# Substitutions in a minibinder against a DUF5675 domain-containing protein

Target sequence: MKDLNILLHRKWCRPNYIIGNLYLNGVFFSNTLEDKDRGLKQSMPLDEIEQCKVYGQTAIPSGRYEVRITYSNRFKRLLPLLLNVPGFEGIRIHAGNTPEDTLGCILVGKNDRIGQVRHSRTIMAKLQQQIDSTILNGGKVFIDIKNNM

Starting binder, 65 residues: MNLKELEQLAEEALEAYKNGDYERYTKLYHRYNDEKQEIGNKGEADDDFNALMDRMSEKYLKAMQ

Here is the predicted structure of the unmutated complex.
């Protein structure tokens, strides 16, 4: 098990946000929170993505992305960055609680309240430990983002 | 499912996690997530439900240490 394969299963698409389940190599890890699903897919032409998105209020296209740790000037720390997200820049996995915190990024936590993820900083730290360990051992990290029904 | 049954489901999932049975853990926790979402969707998330969520999240976090 050299690589880390993250599955983000977008299971509950609400009017203004998505609650999902996150799995690390098939093991349930946490919930996620993202902005509104607008049906974007990685395979869509870029101009269709640009026409459909609403800045800061749109979940990124479903599909598969490589993840690397890079420094974030916004958060003043190293964070996971999703590479080559069509129509979006600077998409990271990070801590946060509500849809307003995300701006297209992916928040991790416990969905203990409607429209929120809680304990996000603790859970993000655990996720980053696994990403860091994978990279240290020579593995790559991928996230596969799939919508469900 | 009532709150007692929901709590028992979450506790069984965490016990599987502590025992290293990650397949069983994932299966049970998947059911737990589905059931809690159903309660929230019906508008039935009262103070007792929220207290259960808080207890189970704290137990989950301790188990992951």
């Amino acid at each position: 098990m050299k690589d880390l394969n993250i599955l983000l299963h977008r299971k509950w698409c609400r009017p203004n946000y998505i609650i999902g389940n996150l799995y690390l190599n098939g093991v349930f890890f946490s919930n996620t929170l993202e902005d509104k699903d607008r049906g974007l897919k990685q395979s869509m032409p870029l101009d269709e993505i640009e026409q459909c998105k609403v800045y800061g209020q749109t979940a990124i296209p479903s599909g598969r992305y490589e993840v690397r740790i890079t420094y974030s000037n916004r958060f003043k720390r190293l964070l996971p960055l999703l590479l080559n997200v069509p129509g979006f820049e600077g998409i990271r996995i990070h801590a946060g609680n509500t849809p307003e915190d995300t701006l297209g990024c992916i928040l991790v936590g416990k969905n203990d309240r409607i429209g929120q993820v809680r304990h996000s900083r603790t859970i993000m730290a655990k996720l980053q430990q696994q990403i860091d360990s994978t990279i240290l051992n020579g593995g790559k990290v991928f996230i596969d983002i799939k919508n469900n029904m | 499912m009532n709150l007692k049954e929901l709590e028992q489901l979450a506790e069984e999932a965490l016990e599987a996690y502590k025992n290293g049975d990650y397949e069983r853990y994932t299966k049970l926790y998947h059911r737990y997530n589905d059931e809690k979402q159903e309660i929230g969707n019906k508008g039935e998330a009262d103070d007792d439900f929220n207290a259960l969520m808080d207890r189970m999240s704290e137990k989950y976090l301790k188990a992951m240490q």

The site on the target combines strands carrying Lys11, Trp12, Arg14, Tyr23 and Val27 to Phe29, a highly charged loop from Lys110 to His119, and a helix bearing Ile123 and Lys126. Binder helix 2 lies mainly across the strands, while helix 3 meets the loop and the target helix. None of these binders has been made or assayed, so all structures and binding outcomes are predictions.

Each mutant is built from and compared with the working design, the highest-ranked sequence up to that point. Substitutions always refer to the binder.

## Contacts with the strands and the charged loop

The predicted affinity of N33Q+N50A is severely compromised. In the starting design, binder Asn33 rests against target Phe28, and binder Asn50 against target Arg113. The mutant has no reliable docked arrangement, so its contacts cannot show which substitution is responsible.

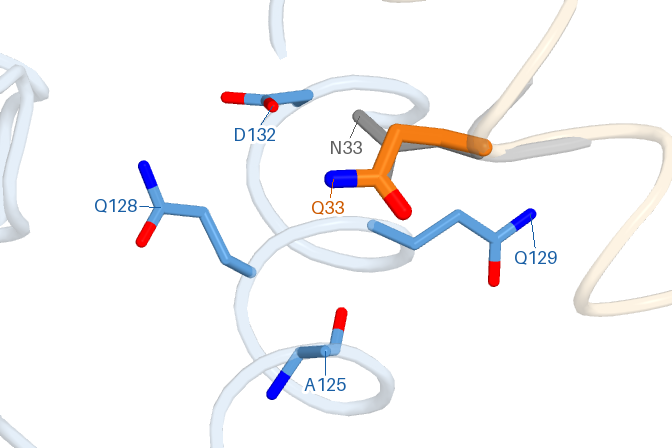
N33Q with the old binder overlaid on the new pose, showing the old side chain in gray, the new one in orange, and target Ala125, Gln128, Gln129 and Asp132 in blue. Only one of the repeated predictions is pictured each time, with dashes for its possible hydrogen bonds; the text follows the consensus of the predictions, so the two can differ.

Under D34L+M53K, modelled binding is far worse, and the binder's placement becomes uncertain. Leucine cannot keep the salt bridge from binder Asp34 to target Lys11, while lysine replaces a methionine that lies against target Asp112. Any attraction between the new lysine and Asp112 appears insufficient to offset the changes.

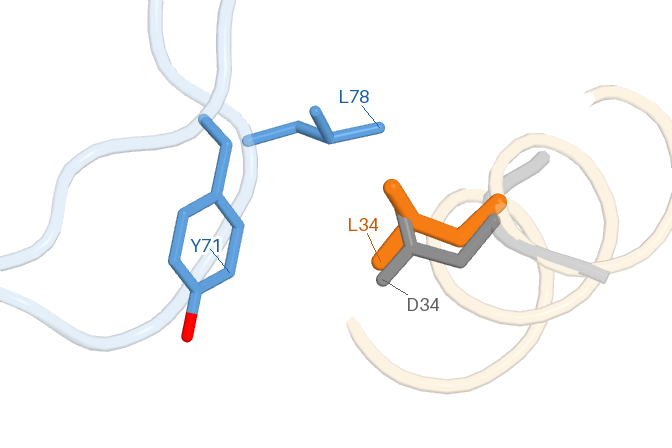
D34L with the binders superposed, beside target Tyr71 and Leu78.

By the model's reckoning, N50Q is a much weaker binder than the working design. Glutamine retains the amide of the asparagine that contacts target Arg113 and adds just one methylene, yet no dependable complex results. The position may be sensitive to side-chain reach, although the contacts do not explain so large an effect.

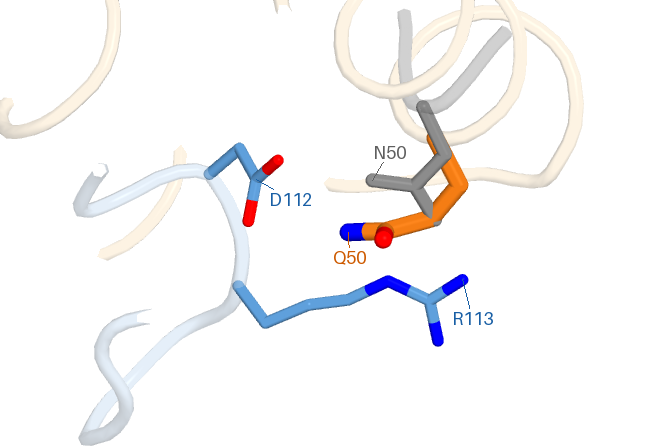
N50Q beside target Asp112 and Arg113.

## The end of helix 3 and the surroundings of target Arg14

For Y60F, the computed call is greatly improved binding. Binder Tyr60 hydrogen-bonds to the backbone of target Phe29 and leans on target Lys110, whereas phenylalanine lacks the hydroxyl and only grazes Lys110. Nearby, binder Leu61 gains contact with Lys110, and binder Met64 with target Ile123. Giving up the hydrogen bond may let the end of helix 3 settle into better nonpolar packing. Y60F is carried forward.

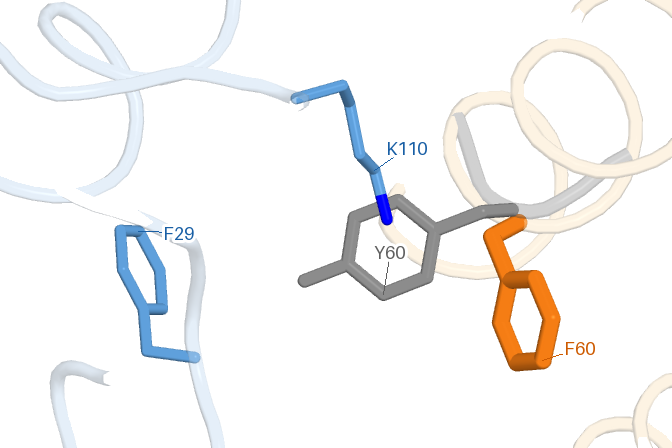
Y60F beside target Phe29 and Lys110.

After Q37R+L61V, the binder is expected to show a large loss in affinity, and its position cannot be assigned with confidence. Binder Gln37 lies against target Trp12 and hydrogen-bonds to Arg14 and Asn111, while binder Leu61 contacts target Lys110, His119 and Ile123. Arginine could be repelled by Arg14, and the shorter valine could fail to reach leucine's partners, but the two effects are not separated.

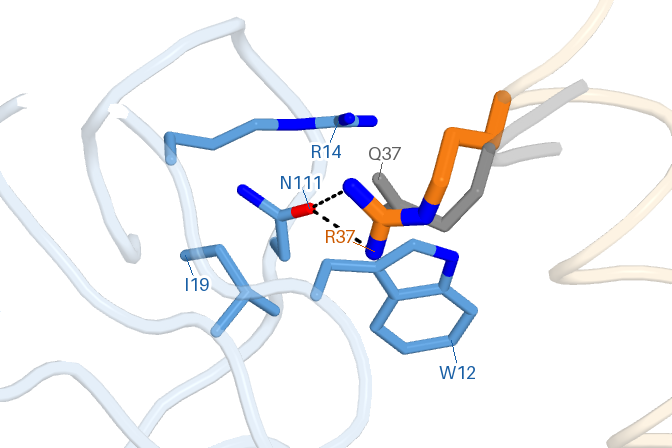
Q37R among target Trp12, Arg14, Ile19 and Asn111.

The predicted affinity of N41D+E58L is improved. At binder position 41, aspartate turns a hydrogen bond with target Arg14 into a salt bridge, adding a complementary charge with almost no change in shape. Binder residue 58 only brushes target His119, whether glutamate or leucine. The salt bridge is the more evident explanation, though it is not tested alone. Both substitutions join the working design.

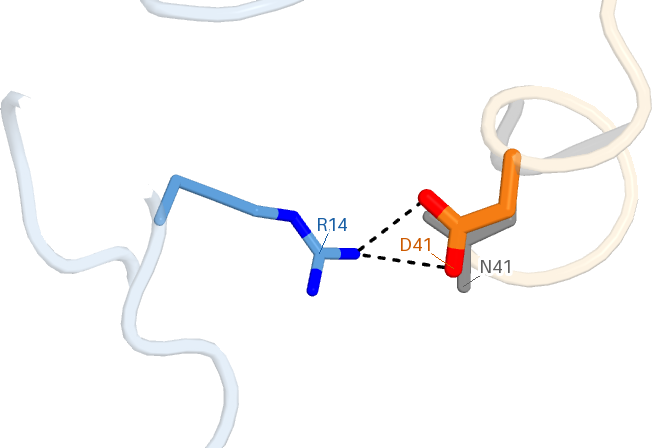
N41D beside target Arg14.

## The middle of helix 2 and its neighbours on helix 3

Under H30E+N33Q, modelled binding is essentially unaffected. In the working design, binder His30 hydrogen-bonds to target Lys11, whereas Glu30 bonds to and rests against target Tyr23. Binder Gln33 keeps the hydrogen bond that Asn33 now makes to target Asn21, adds one to Asn31 and touches Phe28. These extra contacts bring no net predicted benefit, and the pair is not retained.

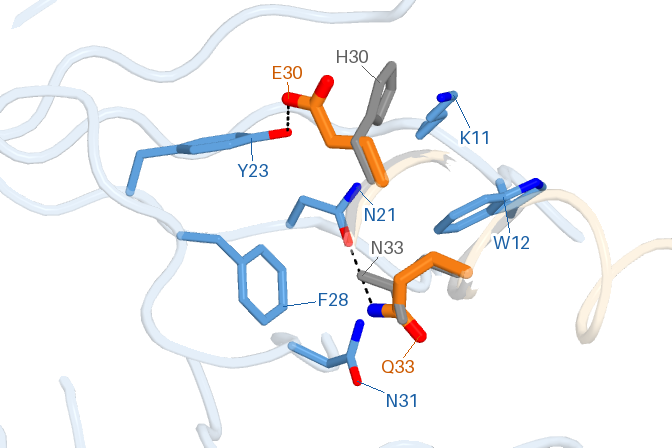
H30E+N33Q among target Lys11, Trp12, Asn21, Tyr23, Phe28 and Asn31.

The model rates D34L+F60Y a much weaker binder than the working design, with no trustworthy pose. The mutant removes the carboxylate that pairs with target Lys11 and restores the less favored tyrosine near target Lys110. Both mutants containing D34L fare badly, which is consistent with a useful salt bridge, but here the reversion alone might account for the loss.

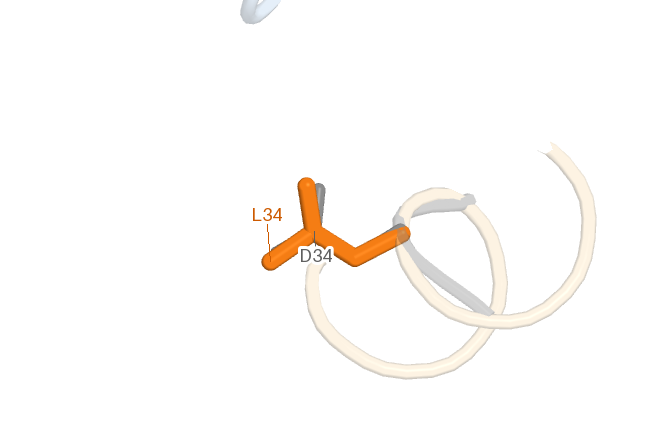
D34L with the binders superposed and no target residue near enough to be drawn.

For S57K+M64K, the computed call is sharply weakened binding, and the docking is unresolved. Binder Ser57 sits against target Lys110 and hydrogen-bonds to Asp112, while binder Met64 lies across target Phe29, Ile123 and Lys126. Each substitution brings positive charge toward a target lysine. Repulsion, crowding at position 57 and poorer hydrophobic packing at position 64 are all plausible causes.

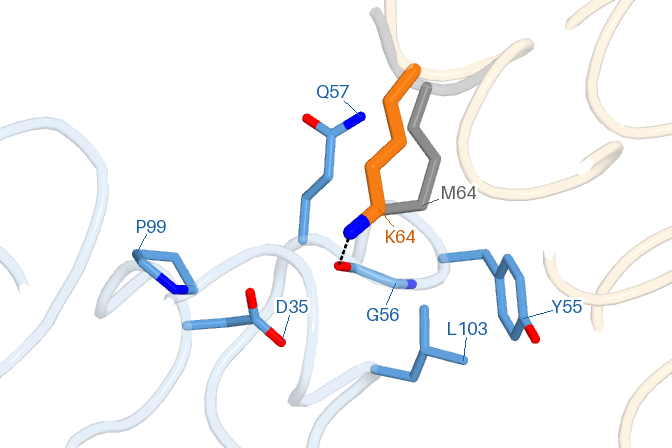
M64K with the binders superposed, among target Asp35, Tyr55, Gly56, Gln57, Pro99 and Leu103.

## Along the target loop and back to the strands

After Q37M+N50I, a large loss in affinity is predicted. Binder Met37 still rests on target Trp12 but loses glutamine's hydrogen bond to Asn111. The β-branched Ile50 scarcely reaches target Arg113, and binder Leu61 loses contact with target Lys110. Making these two positions hydrophobic seems to loosen the hold of both helices on the loop.

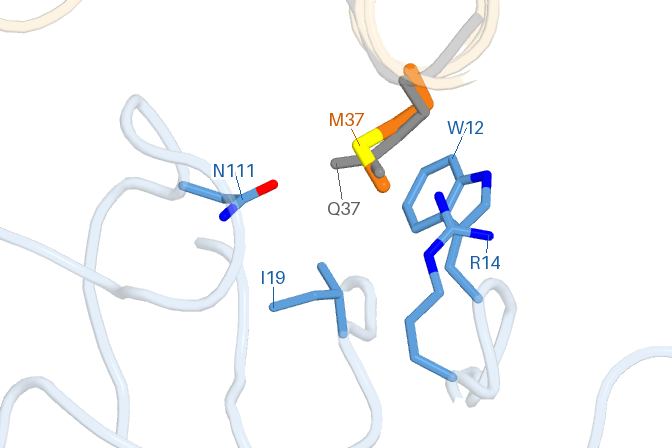
Q37M among target Trp12, Arg14, Ile19 and Asn111.

The predicted affinity of N33M+K36S is severely compromised, and no well-defined complex emerges. Methionine lacks the amide through which binder Asn33 bonds to target Asn21, a bond that glutamine preserves. Binder Lys36 has only marginal contact with target Asn31 and Asn111, so position 33 is the likelier cause, although a role for the lysine is not excluded.

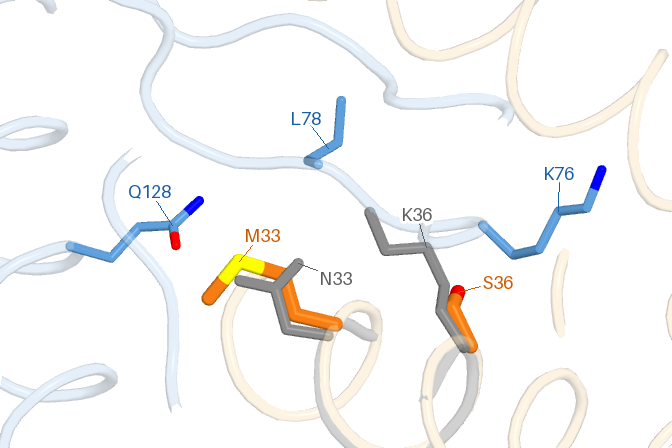
N33M+K36S with the binders superposed, beside target Lys76, Leu78 and Gln128.

Under K36W+N50L, modelled binding is far worse, and the binder docks differently. Binder residue 36 moves from the fringe of target Asn31 and Asn111 to Gln129, while residue 50 leaves target Arg113 for Arg77 and Arg121. The bulky indole may fit poorly in the original arrangement, but its effect is not isolated.

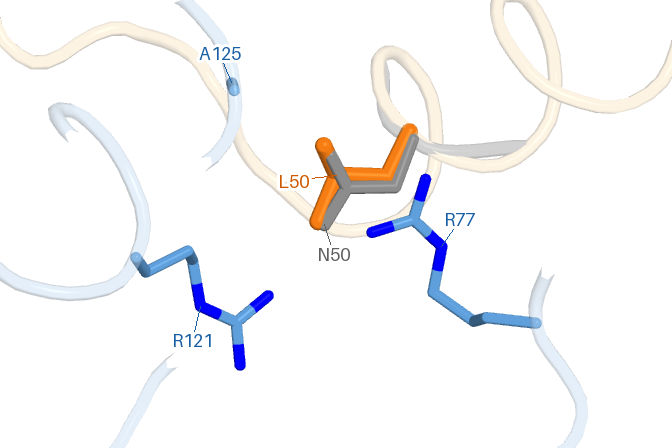
N50L with the binders superposed, beside target Arg77, Arg121 and Ala125.

By the model's reckoning, T26D+N50Y binds much more weakly than the working design and cannot be placed reliably. Binder Thr26 nestles against target Tyr23 and Phe28 and hydrogen-bonds to the Phe28 backbone. Burying a charged aspartate among these rings is probably costly, and tyrosine may be too large for the place Asn50 occupies beside target Arg113.

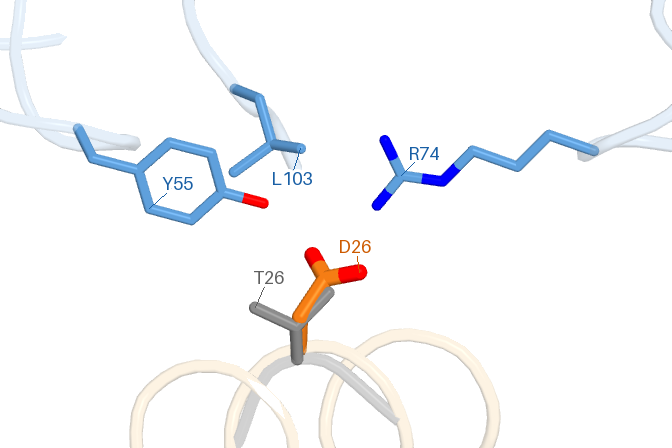
T26D with the binders superposed, beside target Tyr55, Arg74 and Leu103.

## Around target Tyr23, Val27 and Arg113

For H30E+G40F, the computed call is improved binding. Binder residue 30 again exchanges target Lys11 for a hydrogen bond and packing with Tyr23. Where binder Gly40 hardly meets target Ile114, phenylalanine covers both Arg113 and Ile114, and binder Lys36 gains a salt bridge to target Asp112. Since H30E brings no gain alongside N33Q, the ring is a plausible source of the benefit, though neither substitution is tested alone. Both are carried forward.

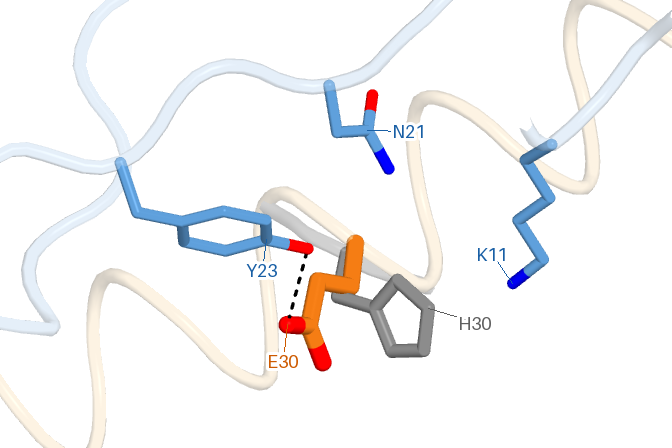
H30E beside target Lys11, Asn21 and Tyr23.

After F40Q+N50L, the binder is expected to roughly match the working design in affinity. Binder Gln40 keeps contact with target Ile114 but not Arg113, against which Leu50 rests as asparagine does. Binder Met64 loses contact with target Ile123. An aromatic ring at position 40 thus seems dispensable, at least alongside Leu50. The working design stays as it is.

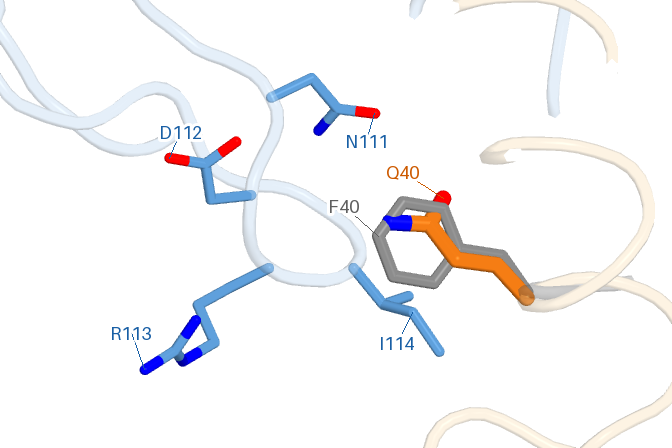
F40Q beside target Asn111, Asp112, Arg113 and Ile114.

The predicted affinity of Y22D+N50L is essentially unaltered. Binder residue 22 still touches target Val27 despite trading a ring for a small acid, and Leu50 maintains the contact with target Arg113, although binder Leu61 parts from target Lys110. The pair is not retained, but this repeated tolerance of leucine suggests that tryptophan drives the K36W+N50L loss, with the caveat that the backgrounds differ.

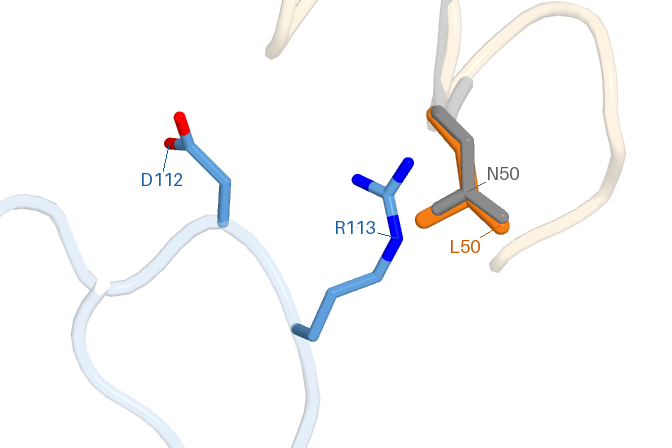
N50L beside target Asp112 and Arg113.

## The whole interface

The best design carries H30E+G40F+N41D+E58L+Y60F. It ranks far above the start in predicted binding, and its interface is modelled with confidence.

Final sequence: MNLKELEQLAEEALEAYKNGDYERYTKLYERYNDEKQEIFDKGEADDDFNALMDRMSLKFLKAMQ

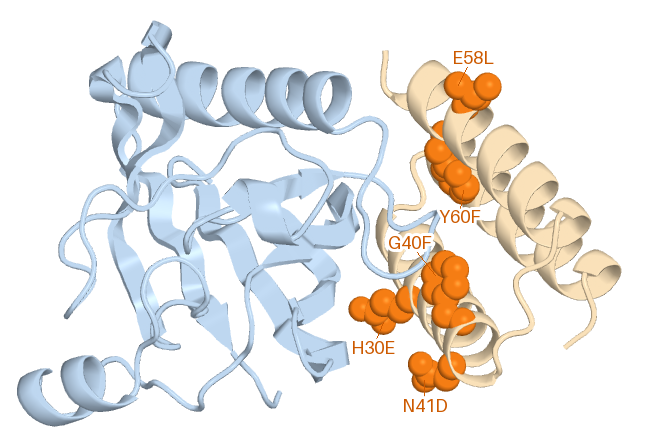
The final complex, with the target in pale blue, the binder in pale orange and the side chains that differ from the start as orange spheres.

On helix 2, the predictions favor a binder that covers target Val27 and Phe28 with uncharged side chains, here Tyr25, Thr26 and Tyr29, and meets target Lys11 and Arg14 with acids at positions 34 and 41. Amides suit positions 33 and 37, where they bond to target Asn21 and Asn111. Position 40 appears to benefit from a side chain that reaches target Ile114, while positions 22 and 30 seem more permissive.

On helix 3, the clearest predicted preference is for phenylalanine over tyrosine at position 60, with Leu61 and Met64 supplying nonpolar packing around target Ile123 and the small Ser57 bonding to target Asp112. Position 50 accepts asparagine or, in the final background, leucine, whereas glutamine is strongly disfavored in the starting one. On the less certain evidence of paired substitutions, the predictions also argue against positive charge at positions 37, 53, 57 and 64, an acid at 26, tryptophan at 36, and hydrophobic replacements for the polar contacts at 33, 34 and 37.